# Reading a minibinder interface on a Bathyarchaeota protein

A tryptophan in a loop, just past a leucine at the end of a helix, marks the binding site on this target, a pyridoxamine 5'-phosphate oxidase N-terminal domain-containing protein from a Candidatus Bathyarchaeota archaeon. The site also takes in several strands and another helix. All structures and binding effects described here are computed predictions, not measurements.

Target sequence: MVSLREVINKFGTLSHVVLATVEGTKPRLRPMTLVRHGASFFFATGSEANKVKQLESNPQVEIILQWKEEPNNGYIRLDGKAVRETNKETVADLYERFEYLSKLWKGPDDPTLVVYRVEARNYDYMKPGEWASIKIG

Starting minibinder, 78 residues: HLSDEERRERFVELAAATRKAAIELGEKGKIAKSNADHILEQLQKIVDKFEKGIGTPAENLGSLTFLATVFYFSIAAD

Predicted structure:
């Protein structure tokens, strides 16, 4: 039995994923750093990014993590919403926990820092060696 | 597997590319000027260590690669 914990643990505390957003009726994709803090996933980006405009218009997202366990491949797709994290203590905790944020922004209150909390609806897990994915959540 | 000389060459190339990207994105309004300035300041700290011979070539390239990677994955890739 594949548990939610097993799926979440594949992401780890920091991962490089592909984030899908919607621009009107068009899908848009880009690489993204996804971090875990407590029970939630987050990502940070710049206030002027097109992905911010897209998310403000439509918060629907899909995220895919891919990896290899030779000779097999695995992936997890996360379906859900990305909503602006406005809790200042949460943003400050993320800024202190994840060093890379200080390389990009002056502080947790930098107005160009935008943090999104990912509200997962479900996960679709293709376990390495399997040929059909399993929906979780 | 890279030699120390190859690491130094890669460092110079990546530092120039990262600087150019931060400047261009700032000029195009894809990132705020204050954000671009901060990234350039962090980059300059890494370049200063490299130019002073502080750290190994592997350590210096690692620090630069980390900055460039997080810049790419958080901001530049849009």
């Amino acid at each position: 039995m594949v548990s939610l914990r097993e799926v979440i643990n594949k992401f780890g505390t920091l991962s490089h994923v592909v984030l899908a957003t919607v621009e009107g009726t068009k899908p848009r994709l880009r690489p993204m750093t996804l971090v875990r803090h407590g029970a939630s996933f987050f990502f940070a980006t710049g206030s002027e990014a097109n992905k911010v405009k897209q998310l403000e218009s439509n918060p629907q997202v899909e995220i895919i993590l891919q990896w290899k366990e030779e000779p097999n491949n695995g992936y997890i797709r996360l379906d859900g919403k990305a909503v602006r994290e406005t809790n200042k203590e949460t943003v400050a905790d993320l800024y202190e926990r994840f060093e890379y944020l200080s390389k990009l922004w002056k502080g947790p209150d930098d107005p160009t820092l935008v943090v999104y909390r990912v509200e997962a609806r479900n996960y679709d897990y293709m376990k390495p060696g399997e040929w059909a994915s399993i929906k979780i959540g | 597997h890279l030699s120390d000389e190859e690491r130094r060459e890669r460092f110079v190339e990546l530092a120039a590319a990262t600087r150019k990207a931060a400047i261009e994105l700032g000029e195009k309004g894809k990132i705020a000027k204050s954000n671009a300035d901060h990234i350039l300041e962090q980059l300059q700290k890494i370049v200063d260590k490299f130019e002073k011979g502080i750290g190994t070539p592997a350590e210096n390239l690692g620090s630069l690669t980390f900055l460039a990677t997080v810049f790419y994955f958080s901001i530049a890739a849009d």

Every substitution is in the binder. Each candidate is built from the baseline, the best design so far, and its substitutions are carried forward only if it scores above that baseline.

## K30Y/F73Y/I75D

Problem: Binder loop residue K30 grazes target E48, A49 and N50. In helix 3, F73 packs against target H16, P31 and M32 and pairs backbones with T33, while I75 rests on target L104 and W105. What do these substitutions do?

Solution: Together they are predicted to be strongly deleterious. Y73 keeps the old contacts and Y30 brushes target E48, but D75 has no steady partner. A charge facing hydrophobic side chains is the likeliest cause, though it is not isolated.

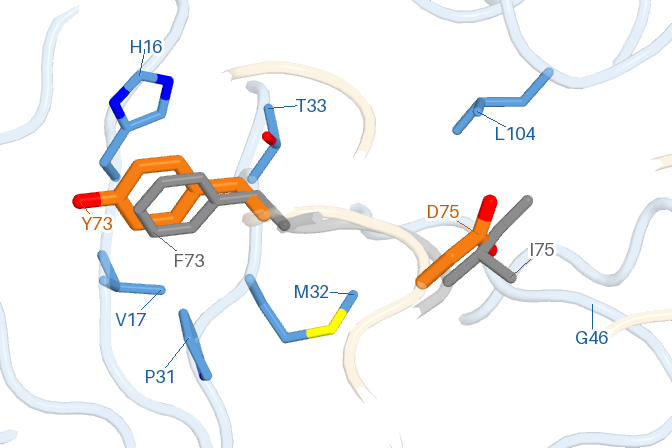
F73Y and I75D near target H16, P31, M32 and L104, with old side chains gray, new ones orange and target residues blue. Only one of the repeated predictions is pictured each time, with dashes for its possible hydrogen bonds; the description keeps to bonds found in a majority of the models.

## I31L/A32V/D78T

Problem: Binder loop residues I31 and A32 skim target E48 and pack on T112, respectively. Terminal D78 packs on target A49 and N50, hydrogen-bonds to R30, N50 and K51, and forms a salt bridge with K51. How does this combination fare?

Solution: It scores far below the baseline, and the model cannot place the binder reliably. Removing the acidic side chain may matter, but there are no dependable contacts to check.

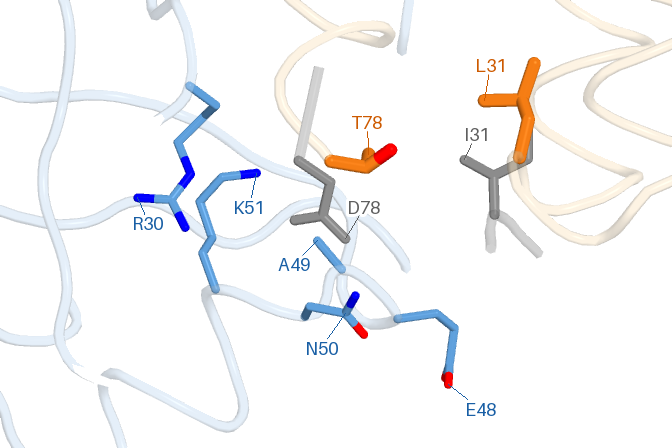
D78T and I31L with target R30, E48, A49, N50 and K51.

## I75F

Problem: Binder I75 lies against target L104 and W105. What happens with an aromatic ring here?

Solution: The ring is predicted to destabilize the complex. F75 keeps both partners and reaches target G46, but binder F73 loses its backbone pairing with target T33, and binder N35 trades its bond to target L104 for one to T112. The extra bulk may displace neighbors.

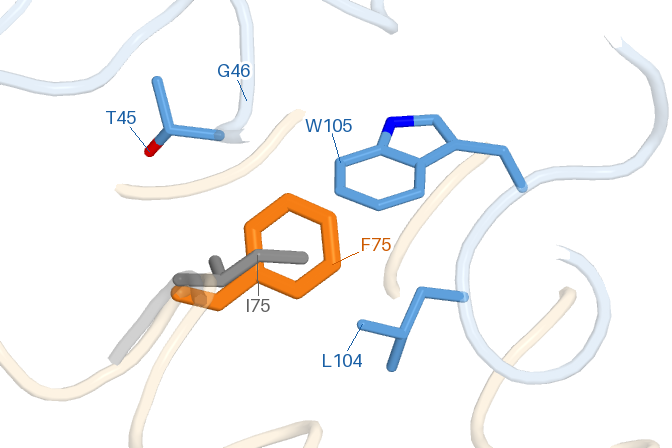
I75F beside target T45, G46, L104 and W105.

## F71V

Problem: Binder F71, in helix 3, makes only glancing contact with target L104. Does shrinking it matter?

Solution: The substitution is predicted to be harmful. V71 grazes the same leucine, so direct contacts explain little. Binder H38 loses its hydrogen bond to the target W105 backbone, hinting that the ring helps position the binder's helices.

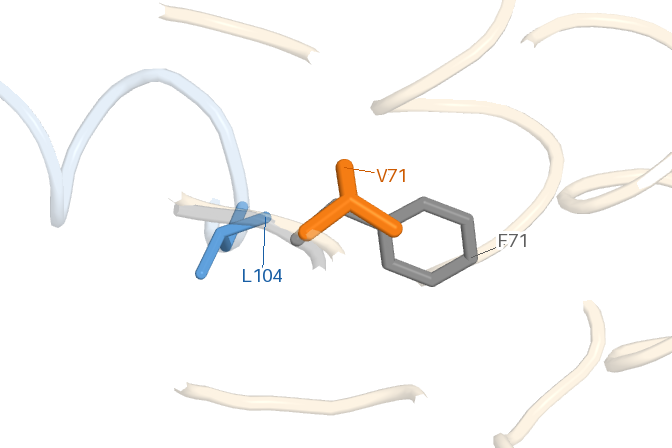
F71V next to target L104.

## A77P

Problem: Binder A77, in the terminal loop, packs on target P31 and hydrogen-bonds through its backbone to K51. How does proline compare?

Solution: Proline scores below the baseline. It keeps those contacts and adds target R30, but neighboring D78 loses its salt bridge and backbone bond to target K51 and its packing on A49. The rigid ring probably redirects the tail.

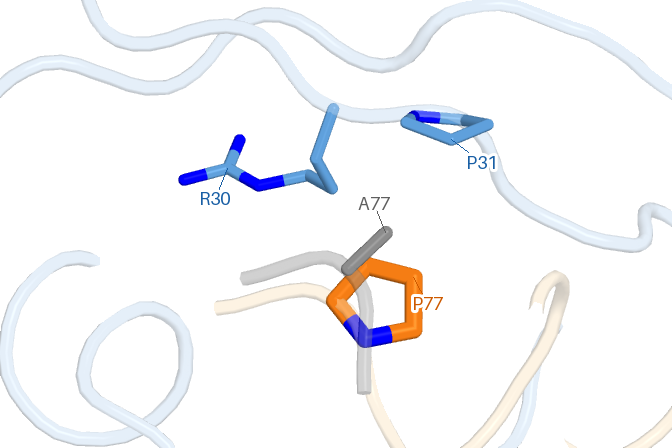
A77P against target R30 and P31.

## K30Q

Problem: Binder K30 sits loosely near target E48, A49 and N50. What follows from removing its charge?

Solution: The effect is predicted to be neutral. Q30 still brushes target E48 and A49, suggesting that the lysine gains little from the nearby glutamate.

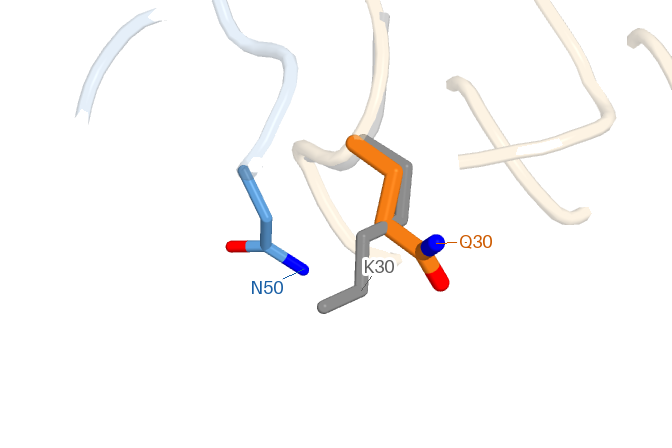
K30Q near target N50.

## F66Y/F71M/I75N

Problem: Along binder helix 3, F66 packs on target Y100 and K103, F71 grazes L104, and I75 packs on L104 and W105. What is the net effect?

Solution: The set is predicted to be deleterious. Y66 adds a hydrogen bond to the target Y100 backbone and M71 stays peripheral, but N75 only skims target G46 and L104. Binder S74 and A77 also lose their backbone bonds. Poorer hydrophobic packing at 75 is a plausible, unproven cause.

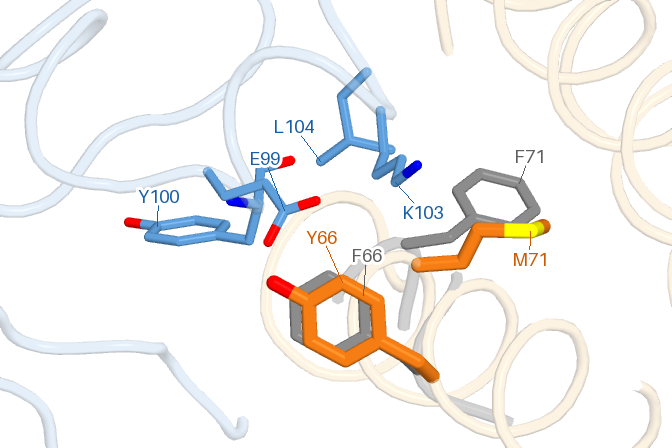
F66Y and F71M with target E99, Y100, K103 and L104.

## I31F/S74A/D78P

Problem: Binder I31 lightly touches target E48, the backbone of helix 3 residue S74 bonds to target T45, and D78 engages target R30 and A49 through K51. Where does this candidate land?

Solution: It scores far below the baseline. F31 finds no steady contact, A74 packs on target L104 instead, and P78 has only backbone bonds to target N50 and K51. Binder F73 also stops pairing with target T33. These polar losses probably outweigh the new packing.

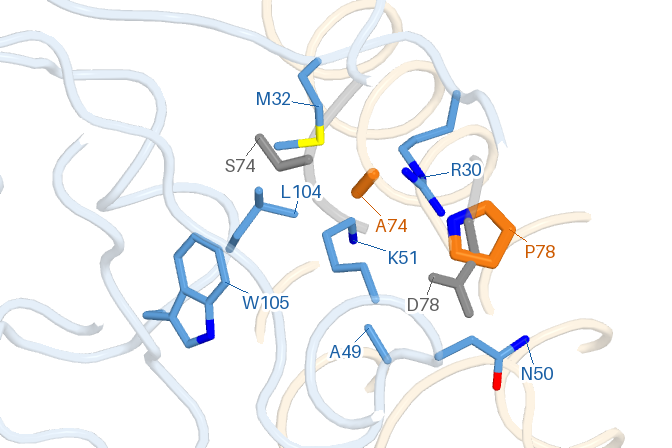
D78P and S74A among target R30, N50, K51, L104 and W105.

## I31L/V70I/D78W

Problem: Binder V70, in helix 3, packs on target Y100 and L104. I31 grazes target E48, and D78 holds the salt bridge to K51. What do these hydrophobic replacements do?

Solution: They are predicted to destabilize the complex. L31 remains marginal and I70 adds target K103, while W78 merely brushes target R30. Losing the aspartate's polar network seems the most likely cost.

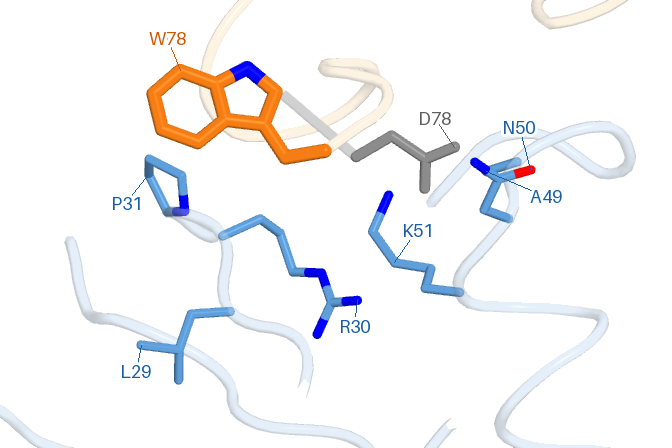
D78W near target R30, P31, A49, N50 and K51.

## N35I

Problem: Binder N35, in helix 2, hydrogen-bonds to the backbone of target L104. How does a nonpolar side chain perform?

Solution: Isoleucine is predicted to be harmful. It packs on target W105 and T112 but cannot make the hydrogen bond. An exposed stretch of target backbone apparently prefers a polar partner.

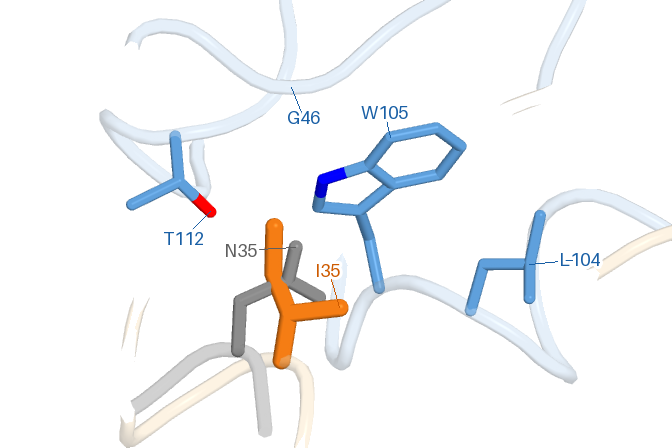
N35I beside target G46, L104, W105 and T112.

## Q42N/Y72Q/F73L

Problem: Binder Q42, in helix 2, packs on target K103. In helix 3, Y72 touches target P31, and F73 contacts H16, P31, M32 and T33. What comes of making each smaller?

Solution: The candidate scores below the baseline. N42 bonds to the target K103 backbone, but Q72 has no steady contact, and L73 loses target M32 and the T33 pairing. The strand surface probably suits aromatic rings, although these effects cannot be separated.

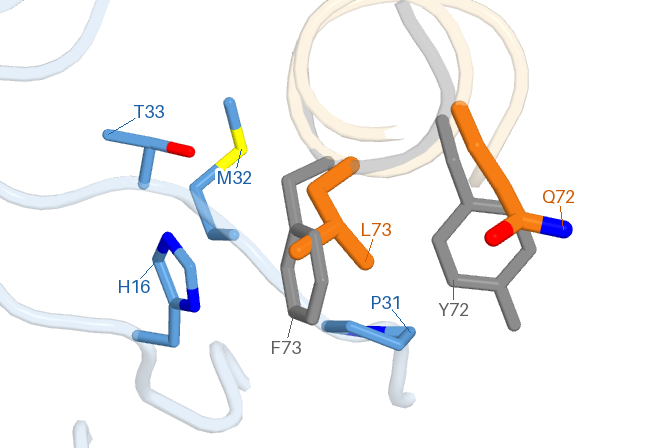
F73L and Y72Q at target H16, P31, M32 and T33.

## I39M

Problem: Binder I39, in helix 2, packs on target L104. What does a flexible, unbranched side chain do here?

Solution: The change is predicted to be deleterious. M39 only grazes target K103 and L104, and contacts gained elsewhere do not compensate. Isoleucine's shape seems to fit the leucine more closely.

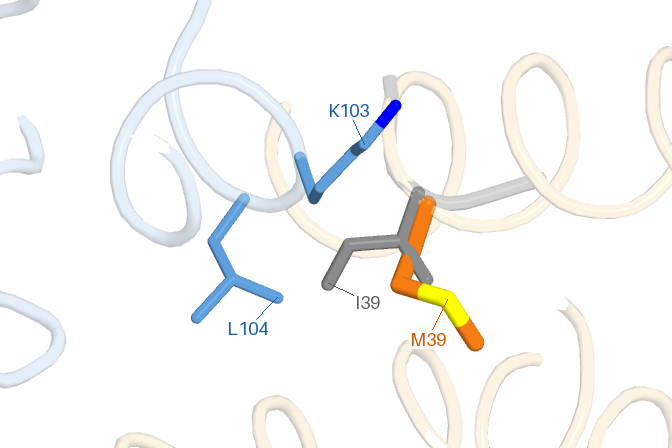
I39M near target K103 and L104.

## D78E

Problem: Binder D78 contacts target R30, A49, N50 and K51. What happens when its charge sits one methylene farther out?

Solution: Glutamate scores below the baseline. It keeps contact with target R30 and N50 but loses A49 and both the salt bridge and backbone bond to K51. In this setting, reach appears to matter as well as charge.

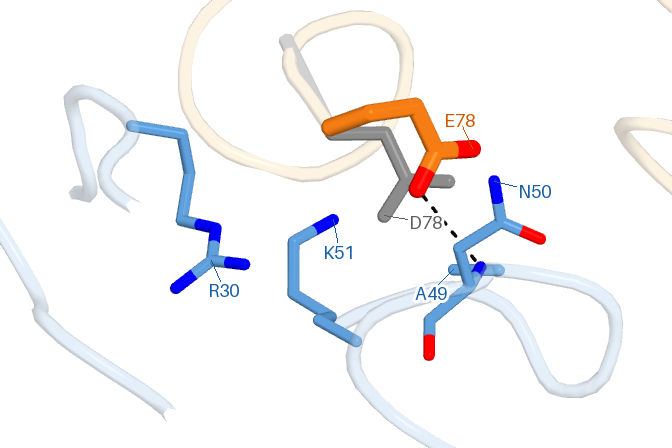
D78E with target R30, A49, N50 and K51.

## K30R/I39L/D78L

Problem: Binder K30 skirts target E48 through N50, I39 packs on target L104, and D78 pairs with target K51. How do these substitutions fare together?

Solution: They are predicted to be very harmful. The binder's new R30 has no steady partner, L39 only skims target K103 and L104, and L78 leaves the polar site for target W105. The displaced tail and looser packing may both contribute.

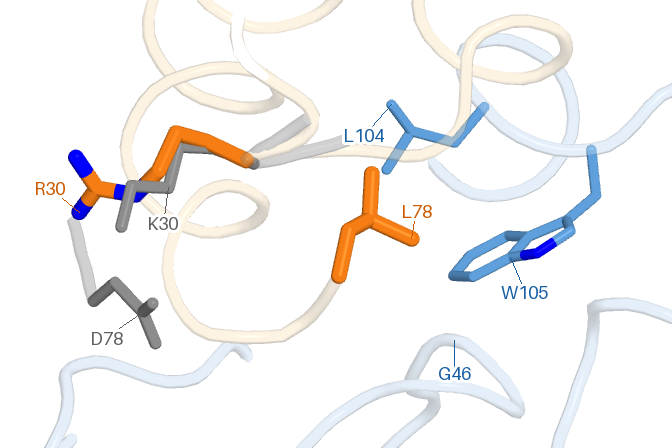
D78L and K30R with target G46, L104 and W105, the old binder laid onto the new pose.

## K30L/V70I/F73Y

Problem: Binder K30 grazes target E48 through N50, V70 packs on target Y100 and L104, and F73 lies across target H16, P31 and M32. What is the combined effect?

Solution: The combination is predicted to be beneficial and becomes the baseline. L30 stays peripheral, I70 adds target K103, and Y73 keeps the ring's contacts and the T33 pairing. Binder H38 loses its bond to the target W105 backbone. These modest shifts do not reveal which substitution helps.

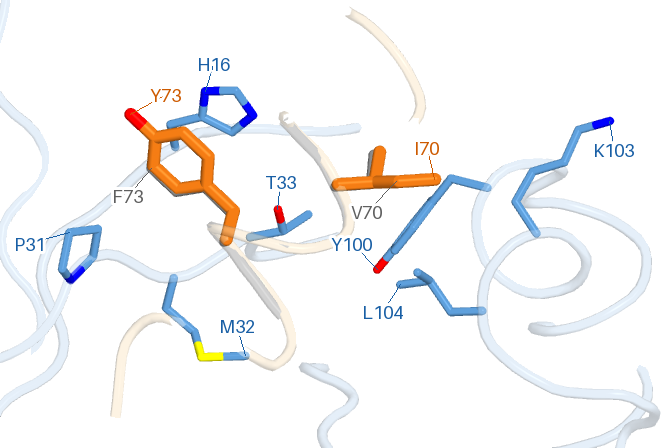
F73Y and V70I with target H16, P31, M32, Y100, K103 and L104.

## I70A

Problem: Binder I70 now packs on target Y100, K103 and L104. What does cutting it back to a methyl group do?

Solution: Alanine is predicted to stabilize the complex, and this candidate becomes the baseline. A70 gives up target K103 but keeps Y100 and L104. Binder H38 regains its bond to target W105, and binder F66 reaches target E99. A small, helix-favoring residue may let its neighbors settle better.

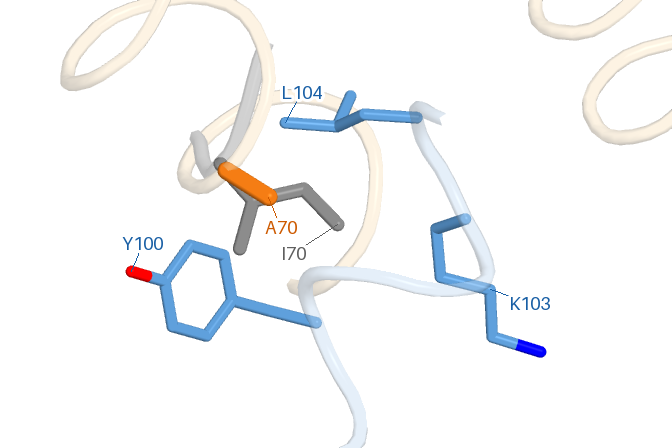
I70A against target Y100, K103 and L104.

## D78E

Problem: In this baseline, binder D78 still contacts target R30, A49 and N50 and forms the K51 salt bridge. How does glutamate compare here?

Solution: It is predicted to be harmless but no improvement, so D78 stays. E78 again lacks the salt bridge, yet now keeps target A49 and the bond to the K51 backbone. Retaining those contacts may explain the difference from the earlier result.

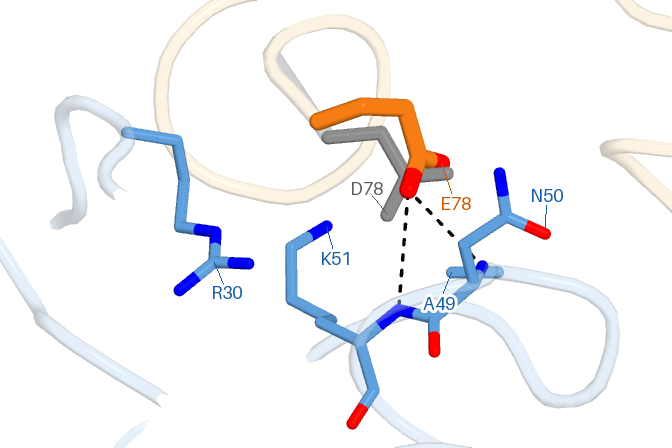
D78E beside target R30, A49, N50 and K51.

## I75R

Problem: Binder I75 still rests on target L104 and W105. What does a long, positively charged side chain do?

Solution: Arginine is predicted to be strongly deleterious. R75 abandons both partners for target R30, P31 and K51, and binder N35 loses contact with target W105 and T112. The hydrophobic patch seems unable to accommodate the charge.

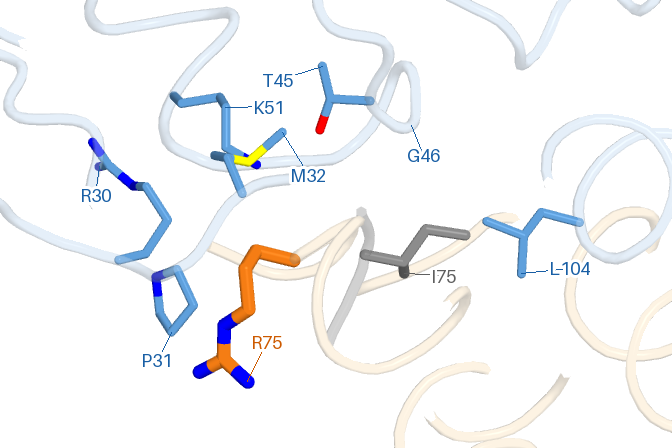
I75R among target R30, P31, M32, K51 and L104.

## L30K

Problem: Binder L30 lightly touches target E48, A49 and N50. What does restoring the original lysine do?

Solution: The reversal is predicted to be neutral, and L30 remains. K30 brushes target E48 and A49. This suggests that the gain from K30L/V70I/F73Y owed little to position 30.

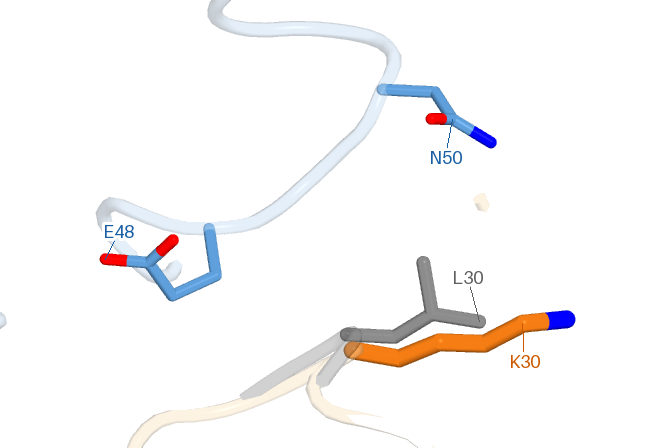
L30K near target E48 and N50.

## The final design

The best design carries K30L/V70A/F73Y. It scores far above the start, and its interface is predicted with confidence.

Final sequence: HLSDEERRERFVELAAATRKAAIELGEKGLIAKSNADHILEQLQKIVDKFEKGIGTPAENLGSLTFLATAFYYSIAAD

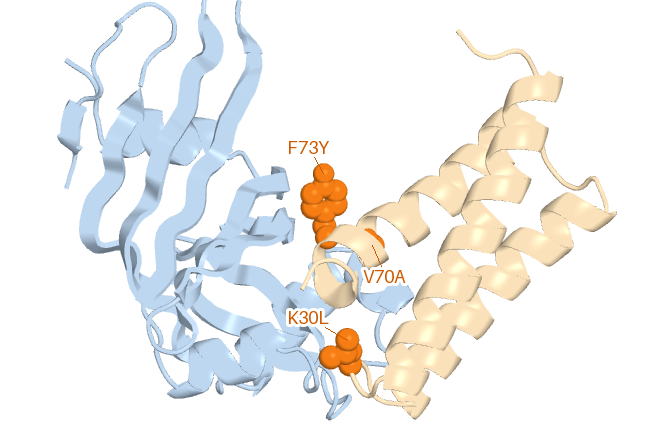
The final complex, with the target pale blue, the binder pale orange and side chains that differ from the start as orange spheres.

## What the predictions favor

Around target L104 and W105, the predictions favor closely fitted hydrophobic side chains, with isoleucine at binder positions 39 and 75. Every candidate that changes either scores lower, and those with a charge at 75 score far lower. Binder N35 and H38 add hydrogen bonds to the target backbone there, and a nonpolar replacement at 35 is disfavored.

Against target Y100 and L104, binder position 70 does better with alanine than isoleucine. Nearby F71 is worth keeping despite its slight contact. Over target H16, P31 and M32, the favored arrangement is an aromatic ring at binder 73 with its backbone paired to target T33, although tyrosine's advantage over phenylalanine is never isolated.

At target N50 and K51, the predictions favor an acidic binder residue at 78, with aspartate more dependable than glutamate. Proline at 77 and uncharged residues at 78 are best avoided. Binder position 30 tolerates lysine, glutamine or leucine.